The surface covered by this binder was an exposed β-strand of a DUF35 domain-containing protein from Actinomycetes, together with the loop that follows it and the neighbouring face of the sheet. The binder was a 94-residue minibinder. All structures and outcomes described here were predicted by computation, and none was measured.

Target sequence: MPRPADALPADFADIHPDAWTEPFWLATREHRLTIPKCTNCDTFRFPPGPFCHVCRRQEVEQVEISGVGTVYTYTVVRHAVVPALAGSVPYVIAVLEFDDAPGVRMIANIVESDVDAVRVGSRVQLAWDDIDDEVTVPRFRPAAG

Starting binder: PNYVIEFHKRDKNGNNVVVRVWFEGKDVYAVLDVDGAKETKKLDYDKKENSFTQEFTLSDGSIVYVAIQLNKKGNPKSALFELDGLPMLVTFKN

This is the structural model for those sequences.
């Protein structure tokens, strides 16, 4: 039986924006994926944070990216290790790299895929998850090669 | 075995590394699979940290680390996998 990947339920989405991540989460409500880029050296950083790891400057420009990317590493959870997750298995958590944000790695669920079809190197695209009228989460689905 | 969780990564030498974890009663096991070559180990229980841990050594001397952290009730709380300096933590939210 095929077992498509699913997102974790909304009640497990534990999102607590801080001053550094707030612009990211606000943009997601408009279905825009943004990554901060250092205004001095053009280095992208994610998660958003107070300073550039390359040049130590603080100022950023929020850059909208396409969200097309590649699976760098992933984990498949096949059986519920706690009863609350019994309806969510199987699911895939991946570390993604993005074509238009070099150096960024983002953790996200892969959805709308057979869990056994996901590979290191799989191409992915955005699949917005509007959890409620205040919270939207970027998920990712398979993309054509 | 009924694998509970699987970690997949390409190592720095281009090999496909997979770690699959499963439970047999109170014991925890993992199998390392490097391009089809498999090695199974039992994870060791660390009483101080309340976790099951194991390491696998790849042919180039790199370490694949796996840990299953338990909560106070003795249930799995999270899984940590690390290879080539990249830790990946999977939380089984509670």
């Amino acid at each position: 039986m095929p077992r498509p990947a699913d997102a974790l339920p909304a009640d497990f989405a534990d999102i607590h924006p801080d001053a550094w991540t707030e612009p990211f989460w606000l943009a997601t409500r408009e279905h825009r994926l943004t990554i901060p880029k250092c205004t001095n050296c053009d280095t992208f950083r994610f998660p958003p944070g107070p300073f550039c790891h390359v040049c130590r400057r603080q100022e950023v420009e929020q850059v909208e990216i396409s969200g097309v990317g590649t699976v760098y590493t992933y984990t498949v959870v096949r059986h519920a290790v706690v009863p609350a997750l019994a309806g969510s298995v199987p699911y895939v958590i991946a570390v993604l790299e993005f074509d238009d944000a070099p150096g960024v790695r983002m953790i996200a669920n892969i959805v709308e895929s057979d869990v056994d079809a996901v590979r290191v190197g799989s191409r992915v695209q955005l699949a917005w998850d509007d959890i409620d009228d205040e919270v939207t989460v970027p998920r990712f689905r398979p993309a054509a090669g | 075995p009924n694998y509970v969780i699987e970690f997949h990564k390409r190592d720095k030498n281009g090999n496909n590394v997979v770690v699959r974890v499963w439970f047999e009663g109170k014991d925890v096991y993992a199998v390392l699979d490097v391009d089809g070559a498999k090695e199974t180990k039992k994870l060791d229980y660390d009483k101080k940290e309340n976790s099951f841990t194991q390491e696998f050594t790849l042919s180039d001397g790199s370490i694949v680390y796996v840990a299953i952290q338990l909560n106070k009730k003795g249930n799995p709380k999270s899984a940590l996998f690390e290879l080539d300096g990249l830790p990946m933590l999977v939380t089984f939210k509670n």

The binder's first strand paired with the target through backbone hydrogen bonds, from V4 to target R78 and H79, from E6 to target V76, and from H8 to target Y74. Its ninth strand laid L86, M88, V90 and F92 across the adjoining surface. Residues below belong to the binder unless marked as the target's. Each variant was built on the current lead, initially the starting design, and compared with it.

R10P/L86H changed a first-strand arginine resting on target V120 and a ninth-strand leucine against target Y72. Under this pair, predicted affinity moved downward. H86 hydrogen-bonded to target R105 and P10 touched target Y72 and V120, but I5 and F7 lost their packing. Proline lacks a backbone NH and may have disturbed the strand, although its effect could not be separated from the histidine's.

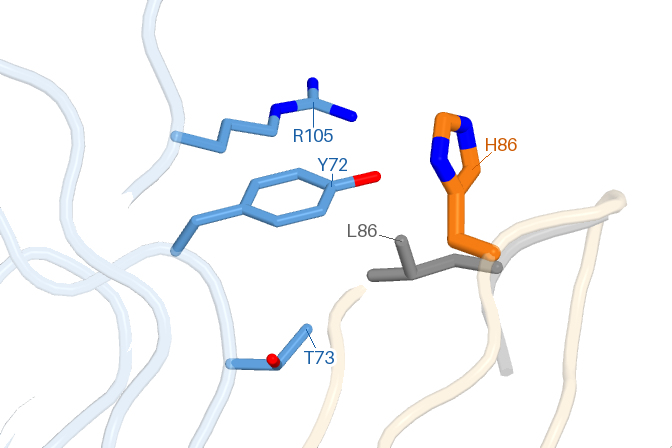
L86H beside target Y72, T73 and R105, with the old side chain gray, the new one orange and target residues blue. These views use one predicted model apiece and draw its polar contacts as dashes; the text counts only contacts that most of the models share.

E6T/F92Y replaced the glutamate that formed a salt bridge with target R78 and the phenylalanine lying on target V77 and V81. The pair seemed to diminish computed affinity. Y92 kept the ring's contacts, while T6 retained only the backbone bond, making the lost charge pair a plausible cause.

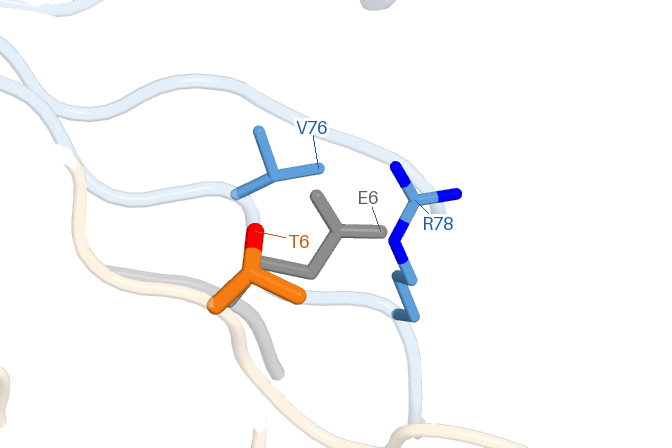
E6T with target V76 and R78.

Y3M/I5L altered a loop tyrosine that grazed target R78 and H79 and a first-strand isoleucine seated on target T75 and V77. In silico, it lowered affinity sharply. L5 reached only target V77, which F92 no longer touched, and K9 lost its hydrogen bond to target Y72. These modest changes did not clearly explain so large a drop.

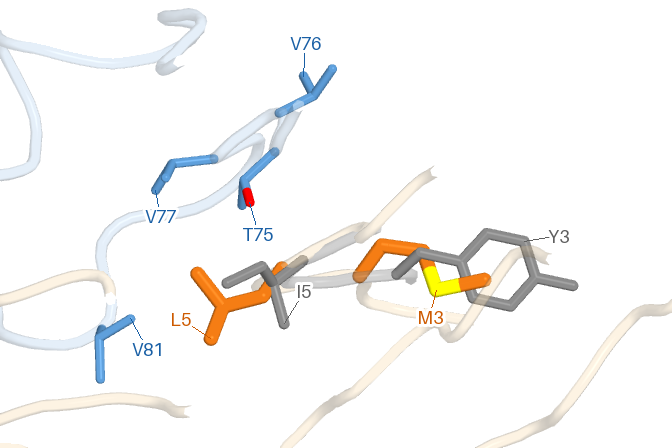
I5L and Y3M near target T75, V77 and V81.

E6I/N94I changed the partner of target R78 again, along with the terminal asparagine, which brushed target V82. With both applied, predicted binding was greatly reduced. I6 held the backbone bond to target V76 but could form no salt bridge, and I94 made only glancing contact. Strand pairing apparently could not make up for the missing charge.

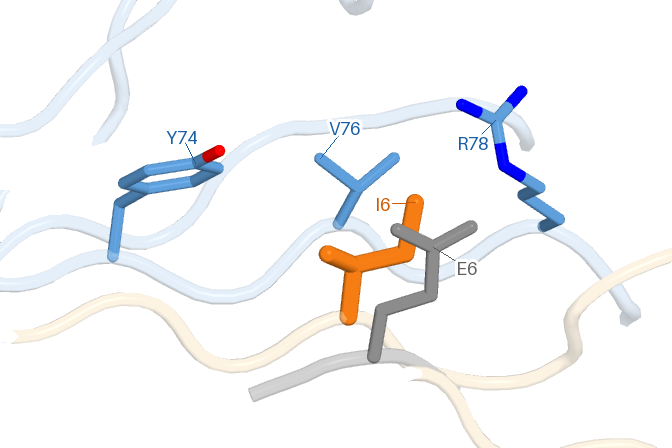
E6I with target Y74, V76 and R78.

Y3E/E6M/F7N/L86H replaced two residues near target R78, the phenylalanine on target T73 and the leucine on target Y72. Taken together, they appeared strongly to disfavor binding in the model. No reliable bound arrangement emerged, so new contacts could not be read. Removing the salt bridge and two hydrophobic contacts at once may have been too costly.

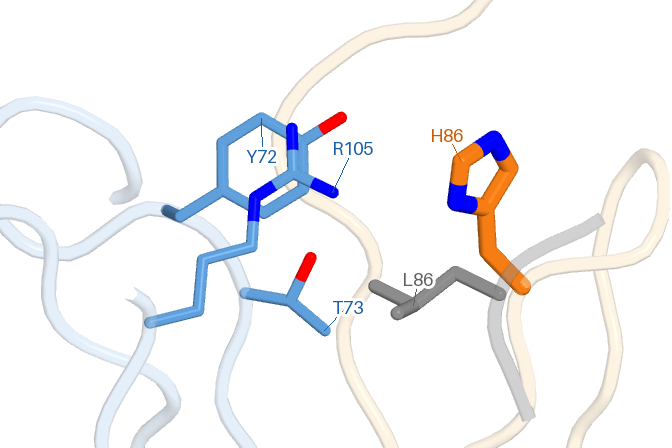
L86H near target Y72, T73 and R105, superimposed on the current lead's pose.

E6A/H8D/R10N/F92Y involved the salt bridge, the histidine that bonded to and lay against target Y74, and the contacts with target V120, V77 and V81. Once these were in place, the binder was predicted to bind far more loosely. Its position was uncertain, perhaps because three shortened side chains left the first strand with little grip.

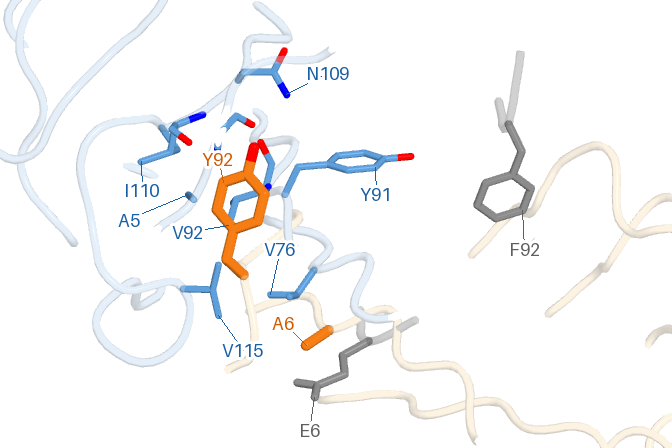
F92Y and E6A overlaid on the current lead's pose, with target residues including V76 and Y91.

V4E/E6Y changed two residues whose backbones paired with target V76, R78 and H79. Under these replacements, computed affinity fell steeply, and the binder could not be placed with confidence. A glutamate at position 4 apparently did not substitute for the one at position 6.

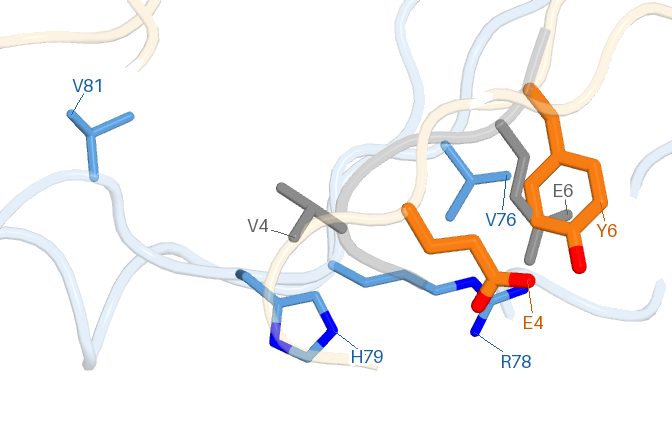
E6Y and V4E with target V76, R78, H79 and V81.

V4I/F7R enlarged the valine paired with target R78 and H79 and replaced the ring on target T73. It seemed to diminish predicted affinity. I4 added packing against target H79 and R7 hydrogen-bonded to target T73, but K9 lost its bond to target Y72, and other packing on target R78 and V81 lapsed. A long, positive side chain may have suited position 7 poorly.

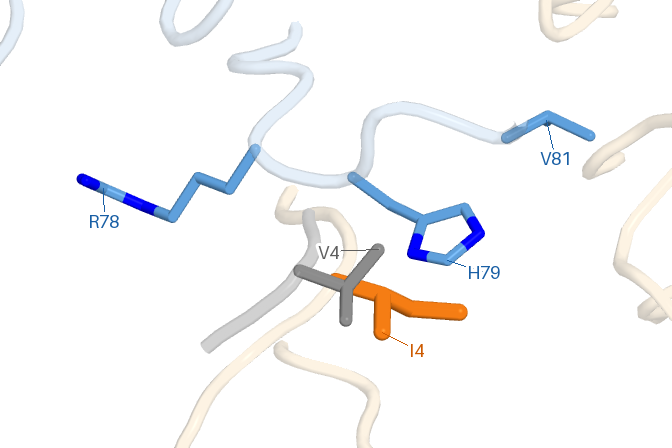
V4I beside target R78, H79 and V81.

K9A/R10A trimmed the lysine bonded to target Y72 and the arginine on target V120. In silico, affinity was about the same, and the variant was not kept. A9 still touched target T73, though the hydrogen bond was gone, and A10 scarcely reached target V120. These long side chains probably contributed little net binding energy.

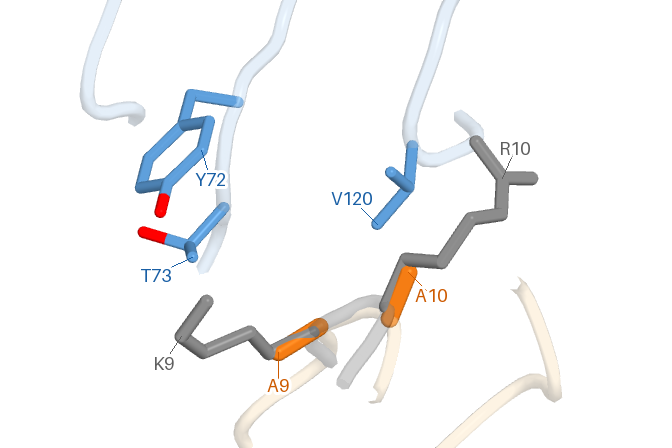
K9A and R10A with target Y72, T73 and V120.

I5E/K9E/R10K/L86F changed those same two positions, the isoleucine on target T75 and V77, and the leucine on target Y72. With the set applied, modelled binding was much reduced, and no dependable complex was obtained. One possible cause was the cost of stripping water from a glutamate placed against target V77.

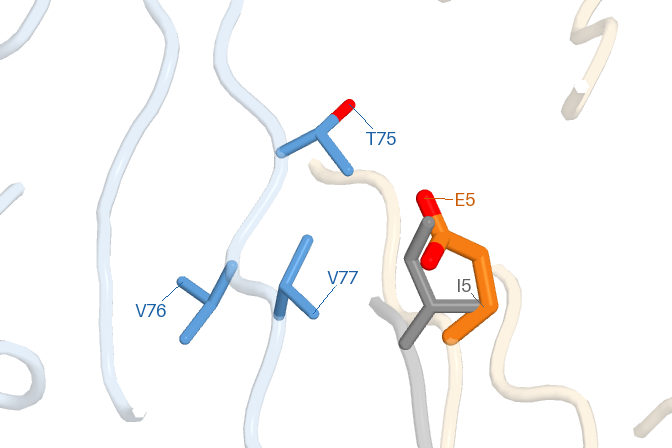
I5E near target T75, V76 and V77, laid onto the current lead's pose.

N2T/I5K/F7M/F92L replaced a loop asparagine that skimmed target H79 and three hydrophobic residues covering target T73, T75, V77 and V81. As a group, they appeared to disfavor predicted binding heavily. The binding geometry was unresolved. A charge at position 5 was again a suspect, as was the loss of two aromatic rings.

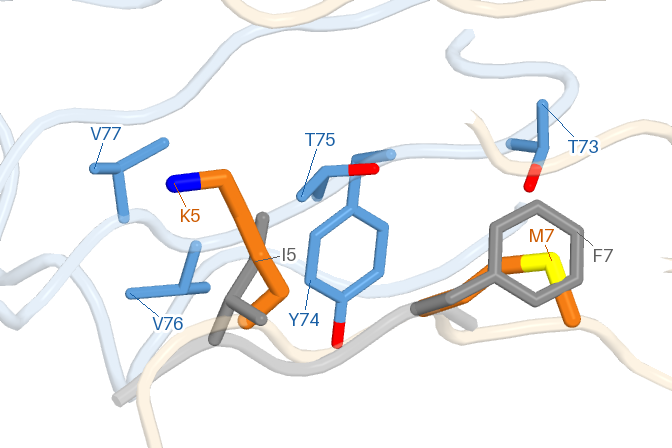
I5K and F7M along target T73 to V77.

Y3P/E6K altered the tyrosine and glutamate on the approach to target R78. Once it was made, the binder was expected to hold the target far more loosely, and it had no well-defined placement. Lysine would turn attraction to that arginine into repulsion, though replacing the tyrosine may also have mattered.

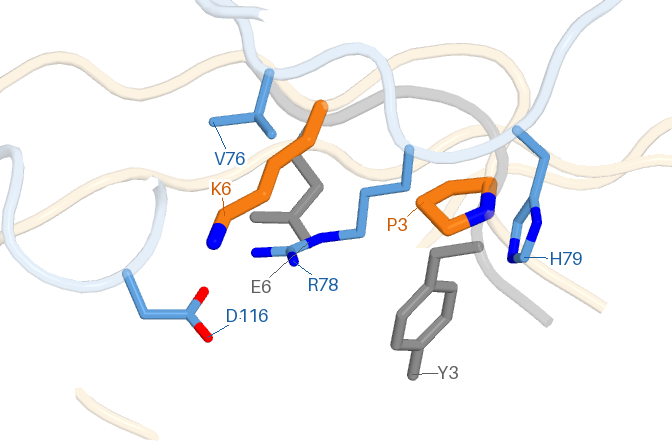
E6K and Y3P on the current lead's pose, with target V76, R78, H79 and D116.

N2Q/I5P/E6N/V90L changed the asparagine near target H79, two first-strand residues spanning target T75 to R78, and the ninth-strand valine on target T75 and I93. Under this combination, predicted affinity dropped a long way. No trustworthy structure of the complex resulted, but a proline within the pairing strand and an uncharged position 6 were both likely liabilities.

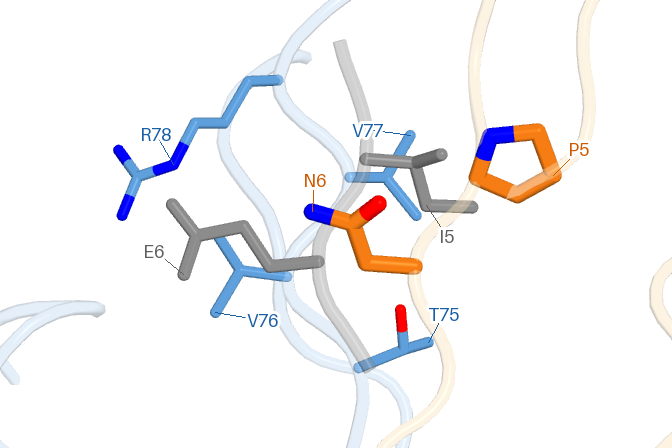
E6N and I5P along target T75 to R78.

V4I/F7E replaced the valine paired with target R78 and H79 and the phenylalanine on target T73. It seemed to enhance computed affinity and became the current lead. I4 lay against target H79, E7 hydrogen-bonded to target T75, and E6 kept its salt bridge. Because V4I/F7R differed only at position 7, the comparison favored glutamate over arginine there, perhaps because it could accept a bond from the hydroxyl of target T75. The contribution of I4 was not isolated.

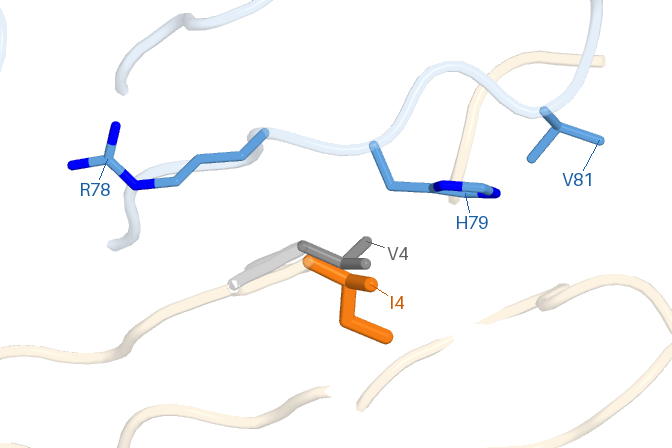
V4I with target R78, H79 and V81.

E7F/K47E/P76L/P87V changed the new partner of target T75, a loop proline on target H79, and two residues with no consistent target contact. In silico, affinity hardly shifted, so the current lead stayed. F7 traded the hydrogen bond for packing on target T75, L76 touched target H79 and V81, and K9 regained target Y72. Gains and losses may have cancelled.

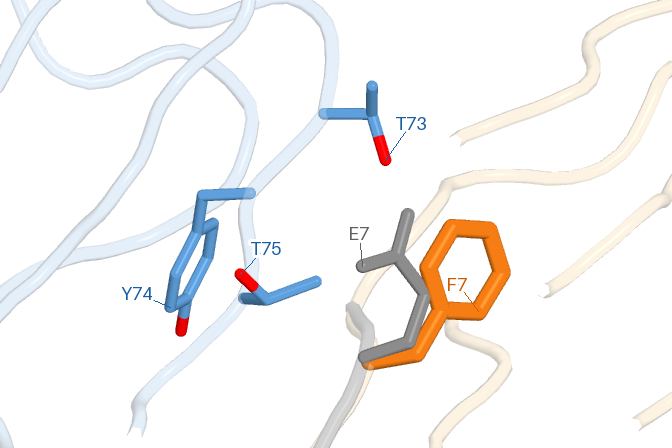
E7F beside target T73, Y74 and T75.

E7H/E55S/L86F/K93P replaced the glutamate bonded to target T75, a sixth-strand glutamate without steady target contact, the leucine on target Y72 and a loop lysine on target L85. With these applied, predicted binding was enhanced, and all four were carried into the current lead. H7 hydrogen-bonded to target T73, T75 and the backbone of target Y74, while F86 spread over target Y72, T73, V95 and R105. P93 stayed on target L85, and S55 remained out of contact. Histidine's ability to donate and accept bonds and phenylalanine's broad face were plausible explanations, but neither was tested alone.

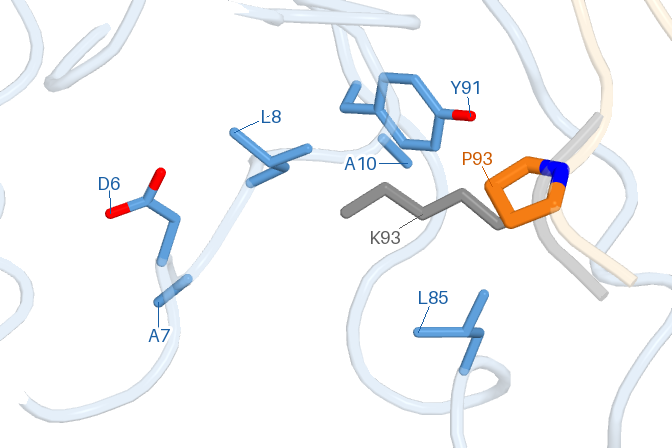
K93P with target residues including L8, L85 and Y91.

Y3K/E6A/R10K/F92E changed the two residues near target R78, the arginine bonded to the backbone of target V120, and the ring now on target V77 and H79. Taken as a whole, it appeared very unfavorable for modelled binding and gave no convincing bound position. Losing the salt bridge while charging a hydrophobic contact could have accounted for this.

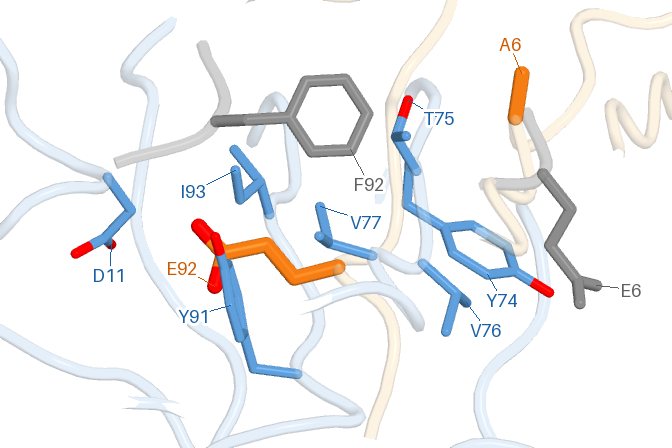
F92E and E6A superimposed on the current lead's pose, with target residues including V76, V77, Y91 and I93.

E49K/N75L/P76L/T91P altered a loop glutamate with no regular target contact, two loop residues covering target H79 and V81, and a ninth-strand threonine just reaching target Y91. Once these were introduced, the binder was predicted to bind about as before, and they were not retained. The new residues met the same partners, and P93 gained target F12. Extra hydrophobic bulk in this loop apparently offered little.

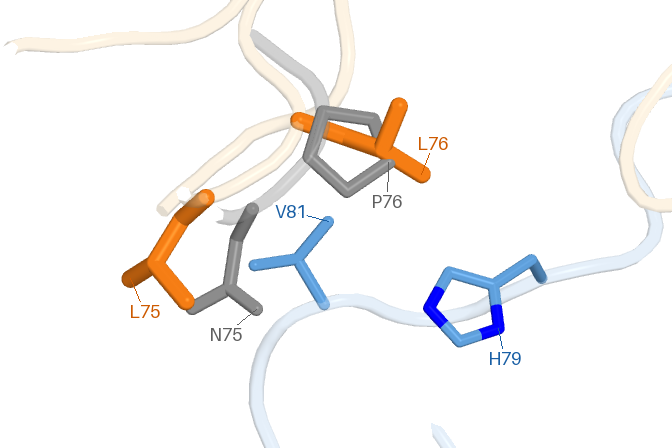
P76L and N75L with target H79 and V81.

I4L/I5L moved the branch point of two side chains, one on target H79 and the other on target T75 and V77. Under this pair, computed affinity was essentially unmoved, and the current lead stood. L4 gained target V81 but lost its backbone bond to target H79, and L5 again touched only target V77. Leucine was thus tolerated at position 5 in this setting, suggesting that the drop with Y3M/I5L involved the tyrosine or the different surrounding sequence.

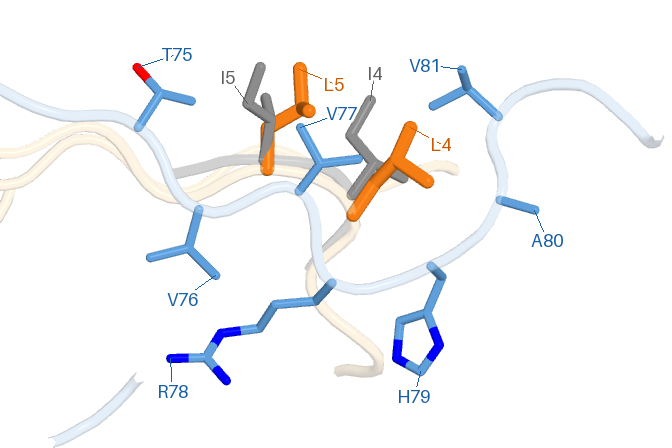
I4L and I5L along target T75 to V81.

The best design overall carried V4I/F7H/E55S/L86F/K93P relative to the start. It was predicted to bind far better than the starting binder, with a confidently modelled interface.

Final binder: PNYIIEHHKRDKNGNNVVVRVWFEGKDVYAVLDVDGAKETKKLDYDKKENSFTQSFTLSDGSIVYVAIQLNKKGNPKSALFELDGFPMLVTFPN

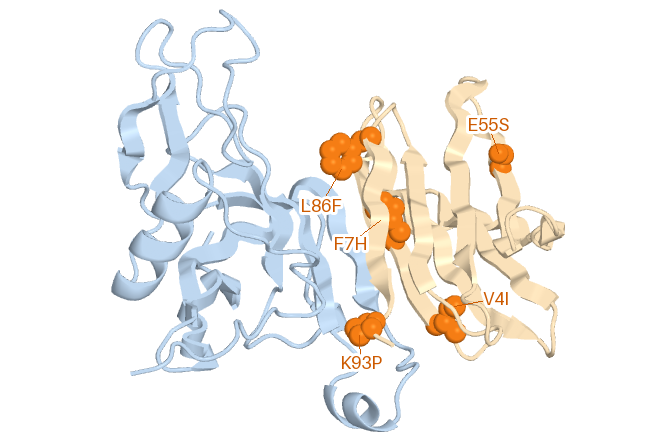
The whole final complex, with the target pale blue, the binder pale orange and side chains that differ from the start as orange spheres.

For this target, the predictions favored a binder strand paired with the backbone from target Y74 to H79. That strand carried aliphatic residues at positions 4 and 5, glutamate at 6 facing target R78, a hydrogen-bonding residue such as histidine at 7 for target T73 and T75, and histidine at 8 against target Y74. Beside it, the favored design laid a hydrophobic row of F86, M88, V90 and F92 across the target's sheet, although M88 was never varied. Positions 9 and 10 tolerated alanine, and loop positions 75 and 76 tolerated leucine.

The predictions disfavored every variant that replaced E6, Y3 or F92, as well as those with a charge at position 5, arginine at 7 or proline in the first strand. Most of these warnings rested on combined replacements, so individual blame remained uncertain. The most often repeated was to avoid removing the glutamate that met target R78.